Q: The target is a post-transcriptional regulator from Erysipelotrichaceae, possibly just one domain: MNQENIVNDKDVRLALTLKTSQLKREQIKNLTYQQVVKTMKEFVWKQKTVRHVHDAINDIMSLQAATVVAYLSYCAIEKGSSMGLDKIEGVMRGDLDE

The binder is a nanobody, starting as: EVQLQASGGGLVQPGGSLRLSCAASGIILSINSVSWYRQAPGKQREVVATITDSGRTGYQDSVEGRFTISRDMAKNTVYLQMNSLKPEDTAVYFCNALRVRGRAAQYWGQGTQVTVSS

Predicted structure:
């Protein structure tokens, strides 16, 4: 029921940390924890009721790199910046720009 | 449900051109962006170009100025015009559609091979 701060749960934070590390290691070199949290809160969970910690963890563990890239690219472009893909590309290529 | 059909790949010489097409069918009015991704053998899939429902576009630095993404609303098709092709553009190209407003969804088309070789 209560969805306000599922990301504050200790087990959920661990899952987010582990998923961030996995995606960084495998596909998105400079991905940050906050970018993963943003994708979960603003995209994956936007209109999905997450009632239980285990459901949140399942969603996090199912997150794919391409989903993160797609959402962050959309956000950057809609922010009105022609630099949107440059930022996401930098994350994927190991640039320092966030 | 949304289905994406990517096409237009082929073999070209360096400096050549190709146009990729991503035709969408199904409940397409809910789609907020369409992107082209590419994946070379042994490498990570990377975003190449994106066009949003507001008409804004974004490009990877390595293709900006050479590639142009556009949309034909009447045909529900997104195009990637690829000019001045280089061997490093060789990859399987995929189109991706994203729904952000409402319940989140992501759809992939089948890949189309682009090979740039002399």
């Amino acid at each position: 029921m209560n969805q306000e701060n599922i990301v504050n749960d200790k087990d959920v934070r661990l899952a987010l940390t582990l998923k961030t590390s996995q995606l960084k290691r495998e596909q998105i070199k400079n991905l940050t924890y906050q970018q993963v949290v943003k994708t979960m809160k603003e995209f994956v969970w936007k209109q999905k009721t997450v009632r239980h910690v285990h459901d949140a963890i399942n969603d996090i563990m199912s997150l794919q790199a391409a989903t993160v890239v797609a959402y962050l690219s959309y956000c950057a472009i809609e922010k009105g910046s022609s630099m949107g893909l440059d930022k996401i590309e930098g994350v994927m290529r190991g640039d320092l720009d966030e | 449900e949304v289905q994406l059909q990517a096409s237009g790949g082929g073999l070209v010489q360096p400096g050549g051109s190709l146009r990729l097409s991503c035709a969408a069918s199904g409940i397409i009015l809910s789609i907020n962006s369409v992107s082209w991704y590419r994946q070379a053998p042994g490498k990570q899939r990377e975003v190449v170009a994106t066009i949003t429902d507001s008409g804004r576009t974004g490009y990877q630095d390595s293709v900006e100025g050479r590639f142009t993404i556009s949309r034909d609303m009447a045909k529900n098709t997104v195009y990637l015009q690829m000019n001045s092709l280089k061997p490093e553009d060789t990859a399987v190209y995929f189109c991706n559609a994203l729904r952000v407003r409402g319940r989140a969804a992501q759809y992939w088309g089948q890949g189309t091979q682009v090979t740039v070789s002399s």

How does it sit?

A: Every structure and outcome here is computed, not measured. Numbering runs sequentially along each chain, without an antibody scheme. The nanobody lies along the target helix carrying A66, T67, A70, Y74, I77 and E78. Its CDR2 loop meets I77 and E78, CDR3 covers the target's F43, Y71 and Y74, and the framework reaches the target's Q27, V69 and R93.

Q: Mutations are always in the nanobody. Take T to V at position 50 and Q to Y at 106. T50 rests on target I77, and Q106 hydrogen-bonds to target T67. Is this mutant better, worse or tied?

A: Worse, by prediction. V50 adds contact with target L85, but Y106 meets T67 without the hydrogen bond, and framework bonds to target R93 disappear. Those polar losses may outweigh the added packing.

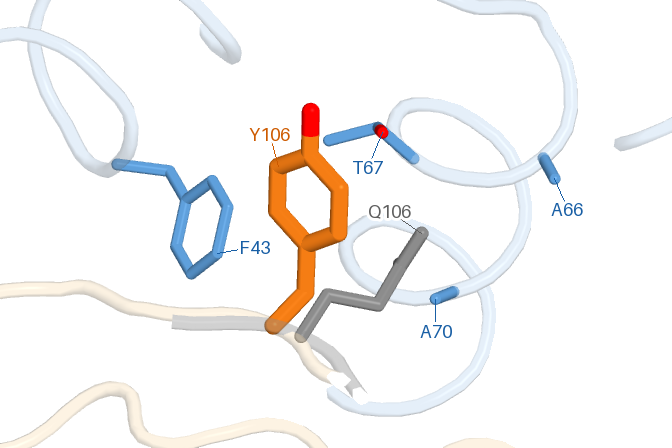
Q to Y at position 106 near target T67 and A70, with the old side chain gray, the new orange and target residues blue. Each close-up shows one of several predicted models, with close polar atoms joined by dashes; the text counts only contacts that most of the models share.

Q: What is the impact of S to Y at position 33, T to M at 50 and G to Y at 102? S33 grazes target Y74, T50 meets I77, and G102 skims K46 and Q47.

A: Predicted binding strength drops sharply, and no reliable pose emerges. All the replacements are larger, so crowding is plausible.

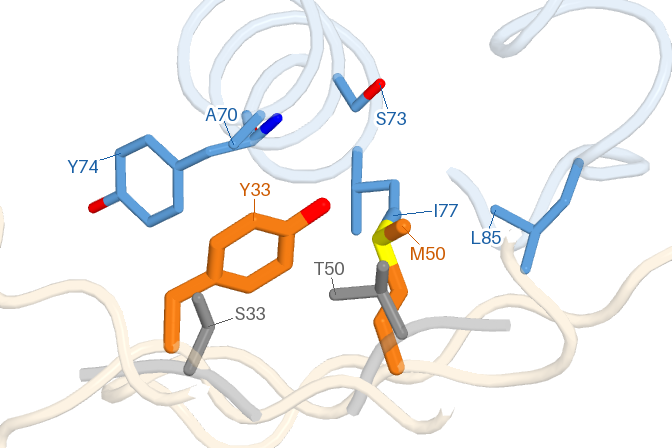
T to M at position 50 and S to Y at 33, near target Y74 and I77.

Q: Do G to A at position 58, G to D at 102 and A to V at 105 strengthen or weaken the complex? The old residues only brush the target, at I77 and L85, K46 and Q47, and F43 respectively.

A: They weaken it in the model. A58 settles against I77 and L85, and D102 makes a backbone hydrogen bond to Q47, but nanobody Q60 loses target R93. The added bulk may shift the fit.

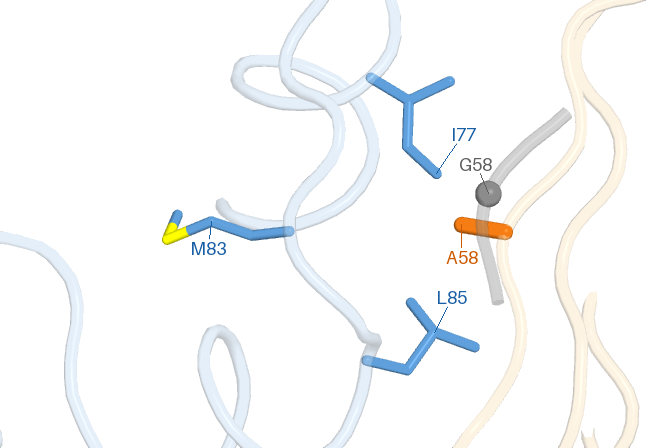
G to A at position 58, beside target I77, M83 and L85.

Q: Should T to I at position 57 with V to Y at 100 bind worse than the parent sequence? T57 hardly reaches target I77. V100 nestles among target F43, Y71 and Y74, its backbone bonding to K46.

A: Yes, it is predicted to be worse. I57 remains peripheral. Y100 touches K46, Y71 and Y74 but loses F43 and the backbone bond, suggesting that a large ring fits this aromatic patch poorly.

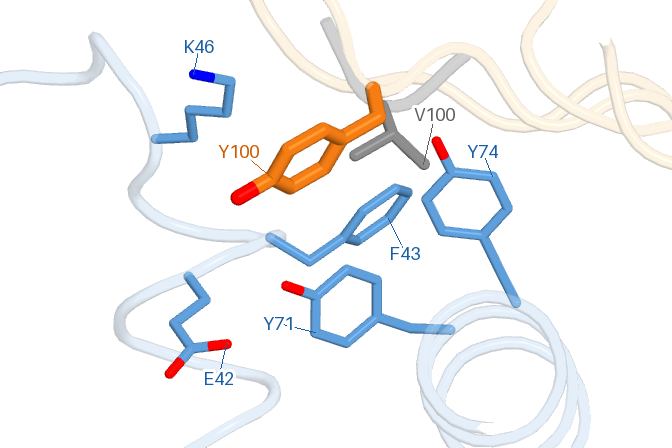
V to Y at position 100, among target F43, K46, Y71 and Y74.

Q: Would you expect S to T at position 33 with L to V at 98 to improve, impair or maintain binding? S33 grazes target Y74, while L98 lies against F43 and A70.

A: They likely impair it, according to the prediction. T33 gains packing on Y74, but V98 keeps only F43. Valine may be too short to reach A70 as well.

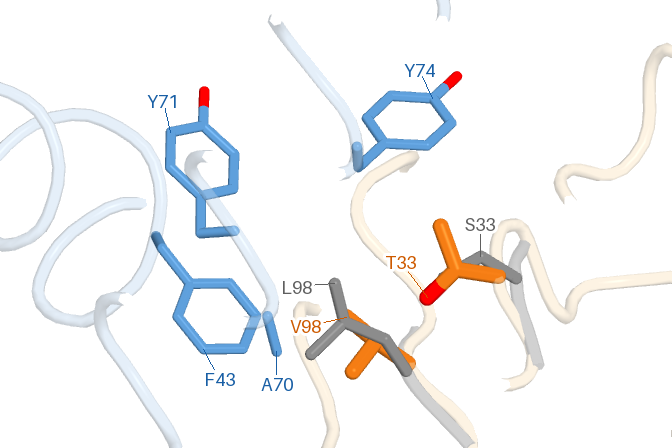
L to V at position 98 and S to T at 33, near target F43, A70 and Y74.

Q: Does the nanobody hold on more tightly with N to F at position 32 and V to P at 100? Both old residues touch target Y74, and V100 also meets F43, Y71 and K46.

A: Seemingly yes, in the model, so this becomes the parent sequence. F32 has no lasting target contact and P100 keeps only Y74, while nanobody L98 gains target Y71. Proline restricts the backbone and may hold CDR3 in a useful shape, though neither mutation is tested alone.

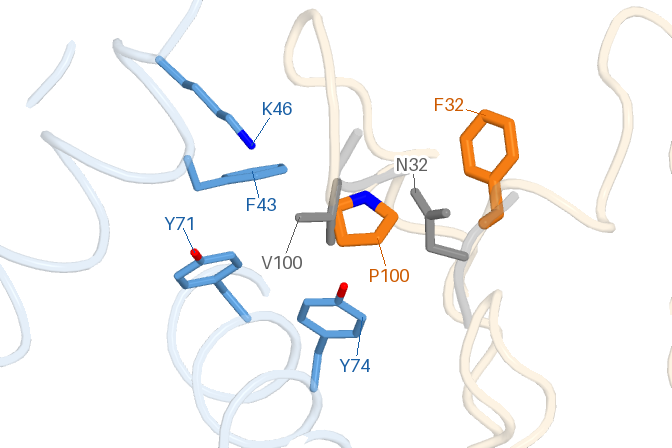
V to P at position 100 and N to F at 32, near target F43, Y71 and Y74.

Q: How would you tag R to D at position 99, P to I at 100 and A to G at 104? R99 skims target F43, P100 rests on Y74, and A104 meets F43 and V44.

A: Predicted worse. D99 stays marginal, and I100 recovers valine's former contacts, but G104 loses its packing and nanobody L98 leaves target Y71. Removing proline and adding glycine probably loosens the loop.

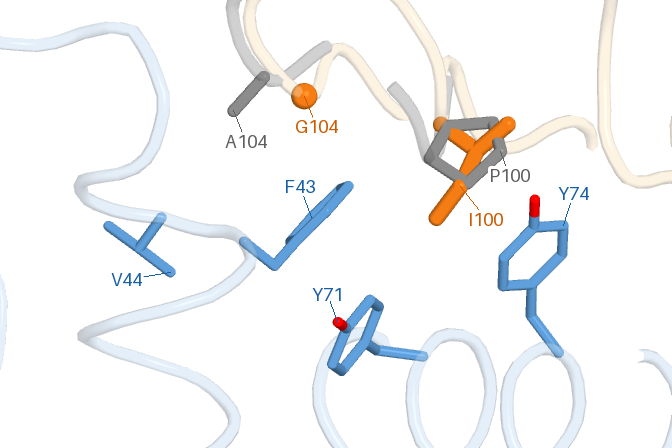
P to I at position 100 and A to G at 104, near target F43, V44 and Y74.

Q: What happens with I to D at position 28, Y to N at 59 and L to I at 98? I28 has no stable target contact, Y59 bonds backbone to backbone with target L85, and L98 touches F43, A70 and Y71.

A: Predicted binding strength increases, and the parent sequence takes all three mutations. D28 stays off the target, N59 rests against L85, and I98 keeps leucine's partners. Isoleucine's branching may fit that hydrophobic patch better, but the contacts don't explain the gain.

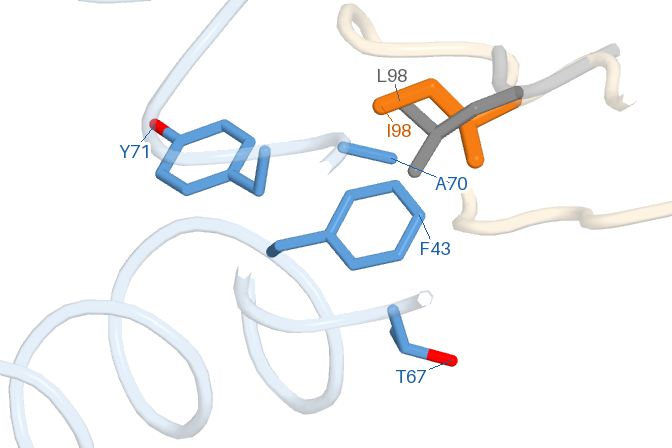
L to I at position 98, beside target F43, A70 and Y71.

Q: Do D to K at position 53 and G to L at 58 strengthen or weaken the complex? D53 sits near the like-charged target E78, and G58 brushes I77, M83 and L85.

A: They weaken the modelled complex greatly. K53 forms no salt bridge and only grazes Y74. L58 presses against I77 and M83 through L85, while nanobody R101 and R103 lose hydrogen bonds to target Y74 and Q47. Leucine may wedge the partners out of alignment.

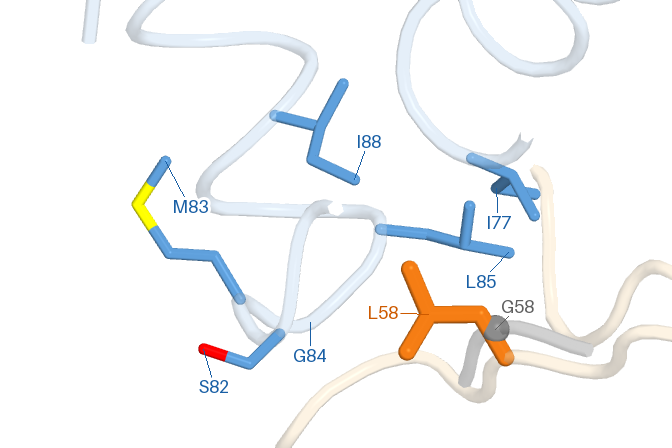
G to L at position 58, near target I77, M83, G84 and L85.

Q: Should G to A at position 58 with I to L at 98 bind worse than the parent sequence? G58 lightly meets target I77, M83 and L85, and I98 covers F43, A70 and Y71.

A: Yes, worse in the prediction. L98 keeps those partners and A58 packs against I77 and L85, but nanobody Y37 and R56 lose hydrogen bonds to the target backbone at A70 and E78. Even a methyl group at 58 may disturb the seating.

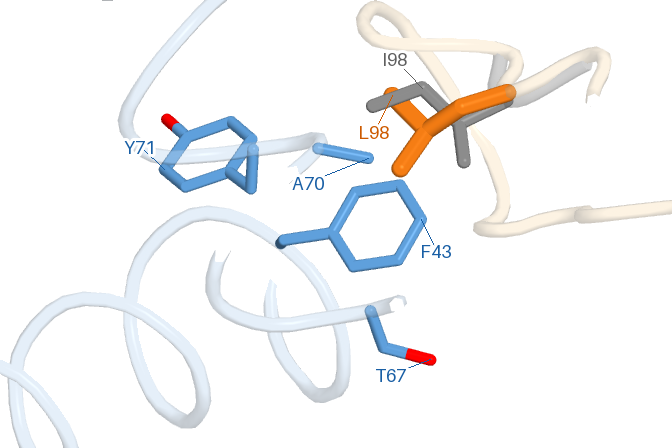
I to L at position 98, near target F43, A70 and Y71.

Q: What is your estimate for D to N at position 53, R to G at 103 and Q to L at 106? D53 neighbours target E78, R103 bonds to Q47's backbone, and Q106 bonds to T67.

A: Predicted binding is severely impaired. N53 and G103 make only glancing contact, and L106 touches target A66 and T67 without a hydrogen bond. Nanobody Y37 and R101 also lose their bonds to target A70 and Y74. Hydrophobic contact apparently cannot replace these polar anchors.

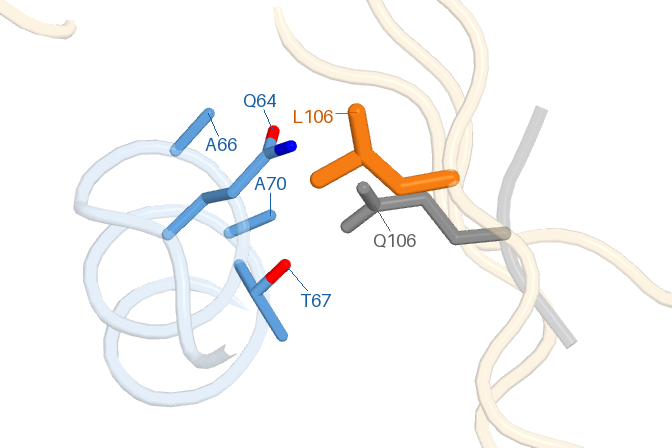
Q to L at position 106, near target A66 and T67.

Q: Is the grip tighter with N to Y at position 59 and I to L at 98? N59 rests on target L85, and I98 on F43, A70 and Y71.

A: Seemingly not; the modelled grip loosens. Y59 hardly reaches L85, L98 keeps the same partners, and nanobody R56 loses its bond to target E78's backbone. Reversing these mutations suggests that at least one contributed to the earlier gain.

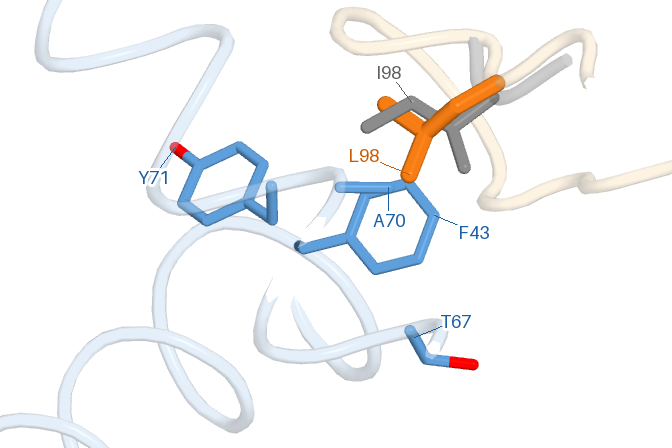
I to L at position 98, with target F43, T67, A70 and Y71.

Q: Better, worse or tied for S to I at position 54 and R to Y at 103? S54 hydrogen-bonds to target E78, and R103 to Q47's backbone.

A: Far worse, as computed. I54 and Y103 touch the same partners without those bonds. Isoleucine's side chain cannot donate to a carboxylate, and tyrosine lacks arginine's flexible reach, which probably explains the loss.

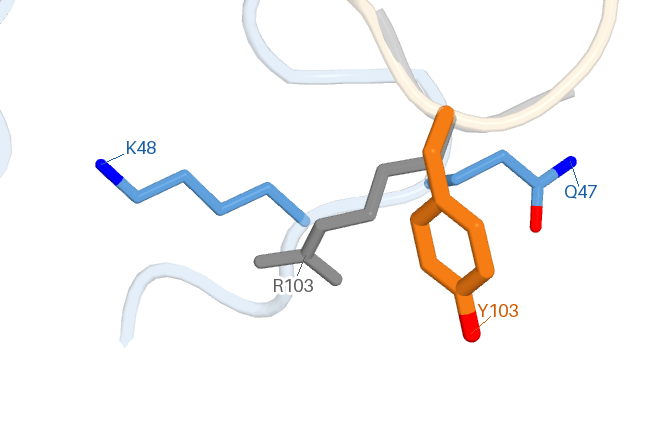
R to Y at position 103, beside target Q47 and K48.

Q: What is the effect of G to S at position 102 and Q to E at 106? G102 skims target K46 and Q47, and Q106 rests against T67 and hydrogen-bonds to it.

A: Predicted binding strength rises, and both mutations join the parent sequence. S102 stays peripheral, E106 keeps the T67 bond, and nanobody R103 adds a backbone bond to target Q47, although R56 loses its bond to target E78. Serine may steady the loop, or glutamate may accept threonine's hydrogen bond more strongly.

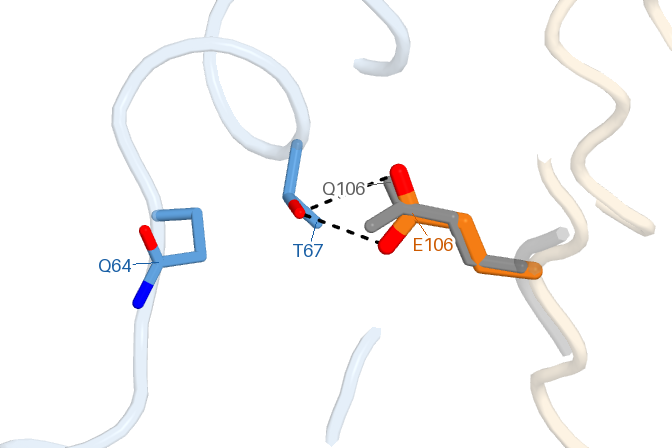
Q to E at position 106, near target Q64 and T67.

Q: Do T to S at position 50, D to S at 53 and R to F at 56 strengthen or weaken the complex? T50 meets target I77, D53 lies near E78, and R56 rests against it.

A: They are predicted to weaken it drastically, leaving no dependable pose. Serine lacks threonine's methyl for packing on I77, and phenylalanine is a poor partner for acidic E78, so CDR2 may lose its footing.

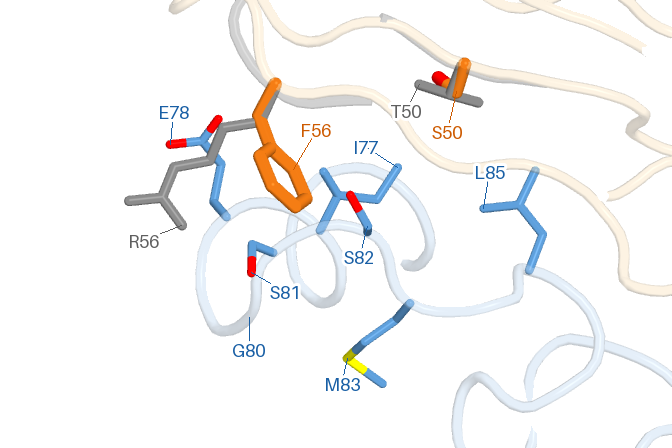
R to F at position 56 and T to S at 50, overlaid on the parent's pose near target I77 and E78.

Q: Should N to Y at position 59, R to K at 103 and E to F at 106 bind worse than the parent sequence? N59 now has no consistent target contact, R103 bonds to target Q47, and E106 to T67.

A: Yes, the prediction is worse. Y59 only grazes L85, and F106 skims Q64 and T67 with no hydrogen bond. K103 keeps the bond from its backbone but loses the side-chain one, so positive charge alone seems insufficient.

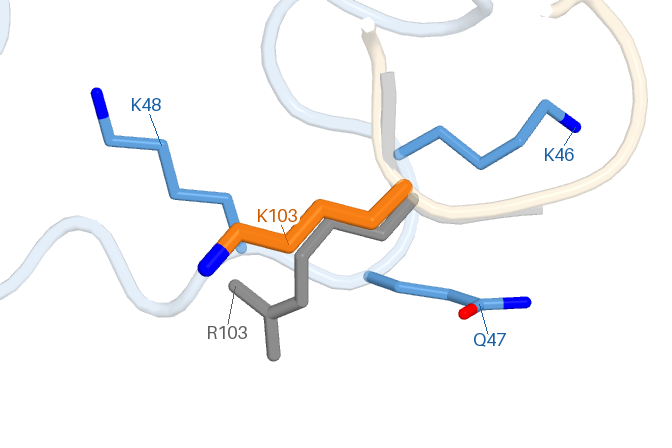
R to K at position 103, near target K46, Q47 and K48.

Q: Would A to L at position 104 with E to K at 106 improve, impair or maintain binding? A104 sits against target F43 and V44, and E106 bonds to T67.

A: They likely impair it severely, as the prediction finds no trustworthy pose. Leucine may overfill alanine's space, and lysine cannot accept a hydrogen bond from T67.

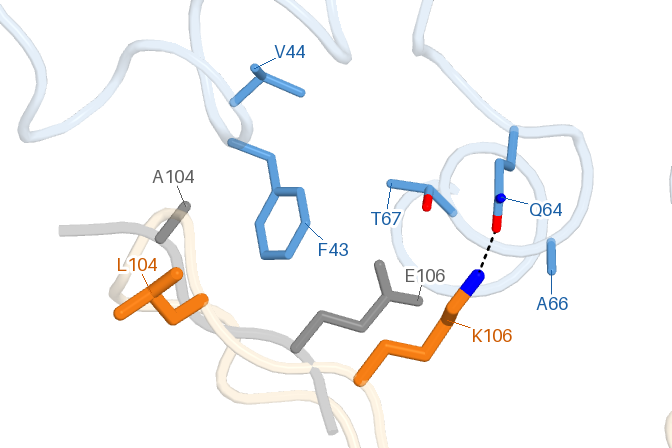
E to K at position 106 and A to L at 104, near target F43, V44 and T67.

Q: Which design comes out best?

A: The one carrying D28, F32, N59, I98, P100, S102 and E106. It has a confidently modelled interface and is predicted to bind far better than the start: EVQLQASGGGLVQPGGSLRLSCAASGIDLSIFSVSWYRQAPGKQREVVATITDSGRTGNQDSVEGRFTISRDMAKNTVYLQMNSLKPEDTAVYFCNAIRPRSRAAEYWGQGTQVTVSS

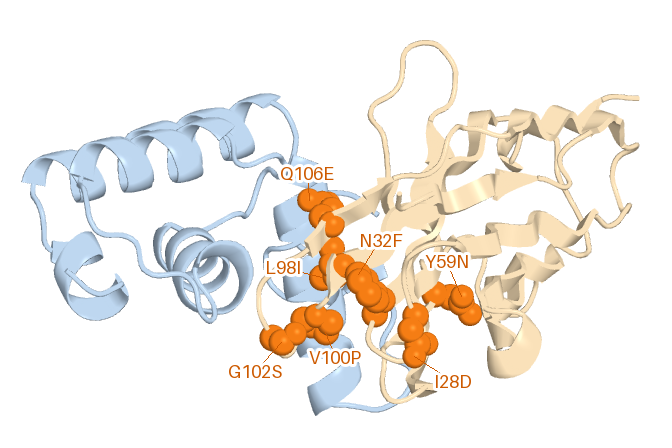
The final complex, with the target pale blue, the nanobody pale orange and side chains that differ from the start as orange spheres.

Q: What does this target want from a binder?

A: The predictions favor compact hydrophobic side chains against its aromatic patch: nanobody I98 on target F43, A70 and Y71, P100 on Y74, and A104 on F43 and V44. In CDR2, T50 and T52 cover target I77, while framework Y37, V47 and W108 meet the target's A66 to A70 stretch.

Around that core, they favor hydrogen-bonding side chains: nanobody T52 and S54 for target E78, R101 for Y74 and E78, R103 for Q47's backbone, and E106 for T67.

They disfavor large residues at nanobody positions 100 and 104, additions to G58, and hydrophobic replacements for the polar anchors. Every mutant replacing D53 also fares far worse, despite its like-charged target neighbour. Because the mutations come in groups, each single-position preference remains an inference.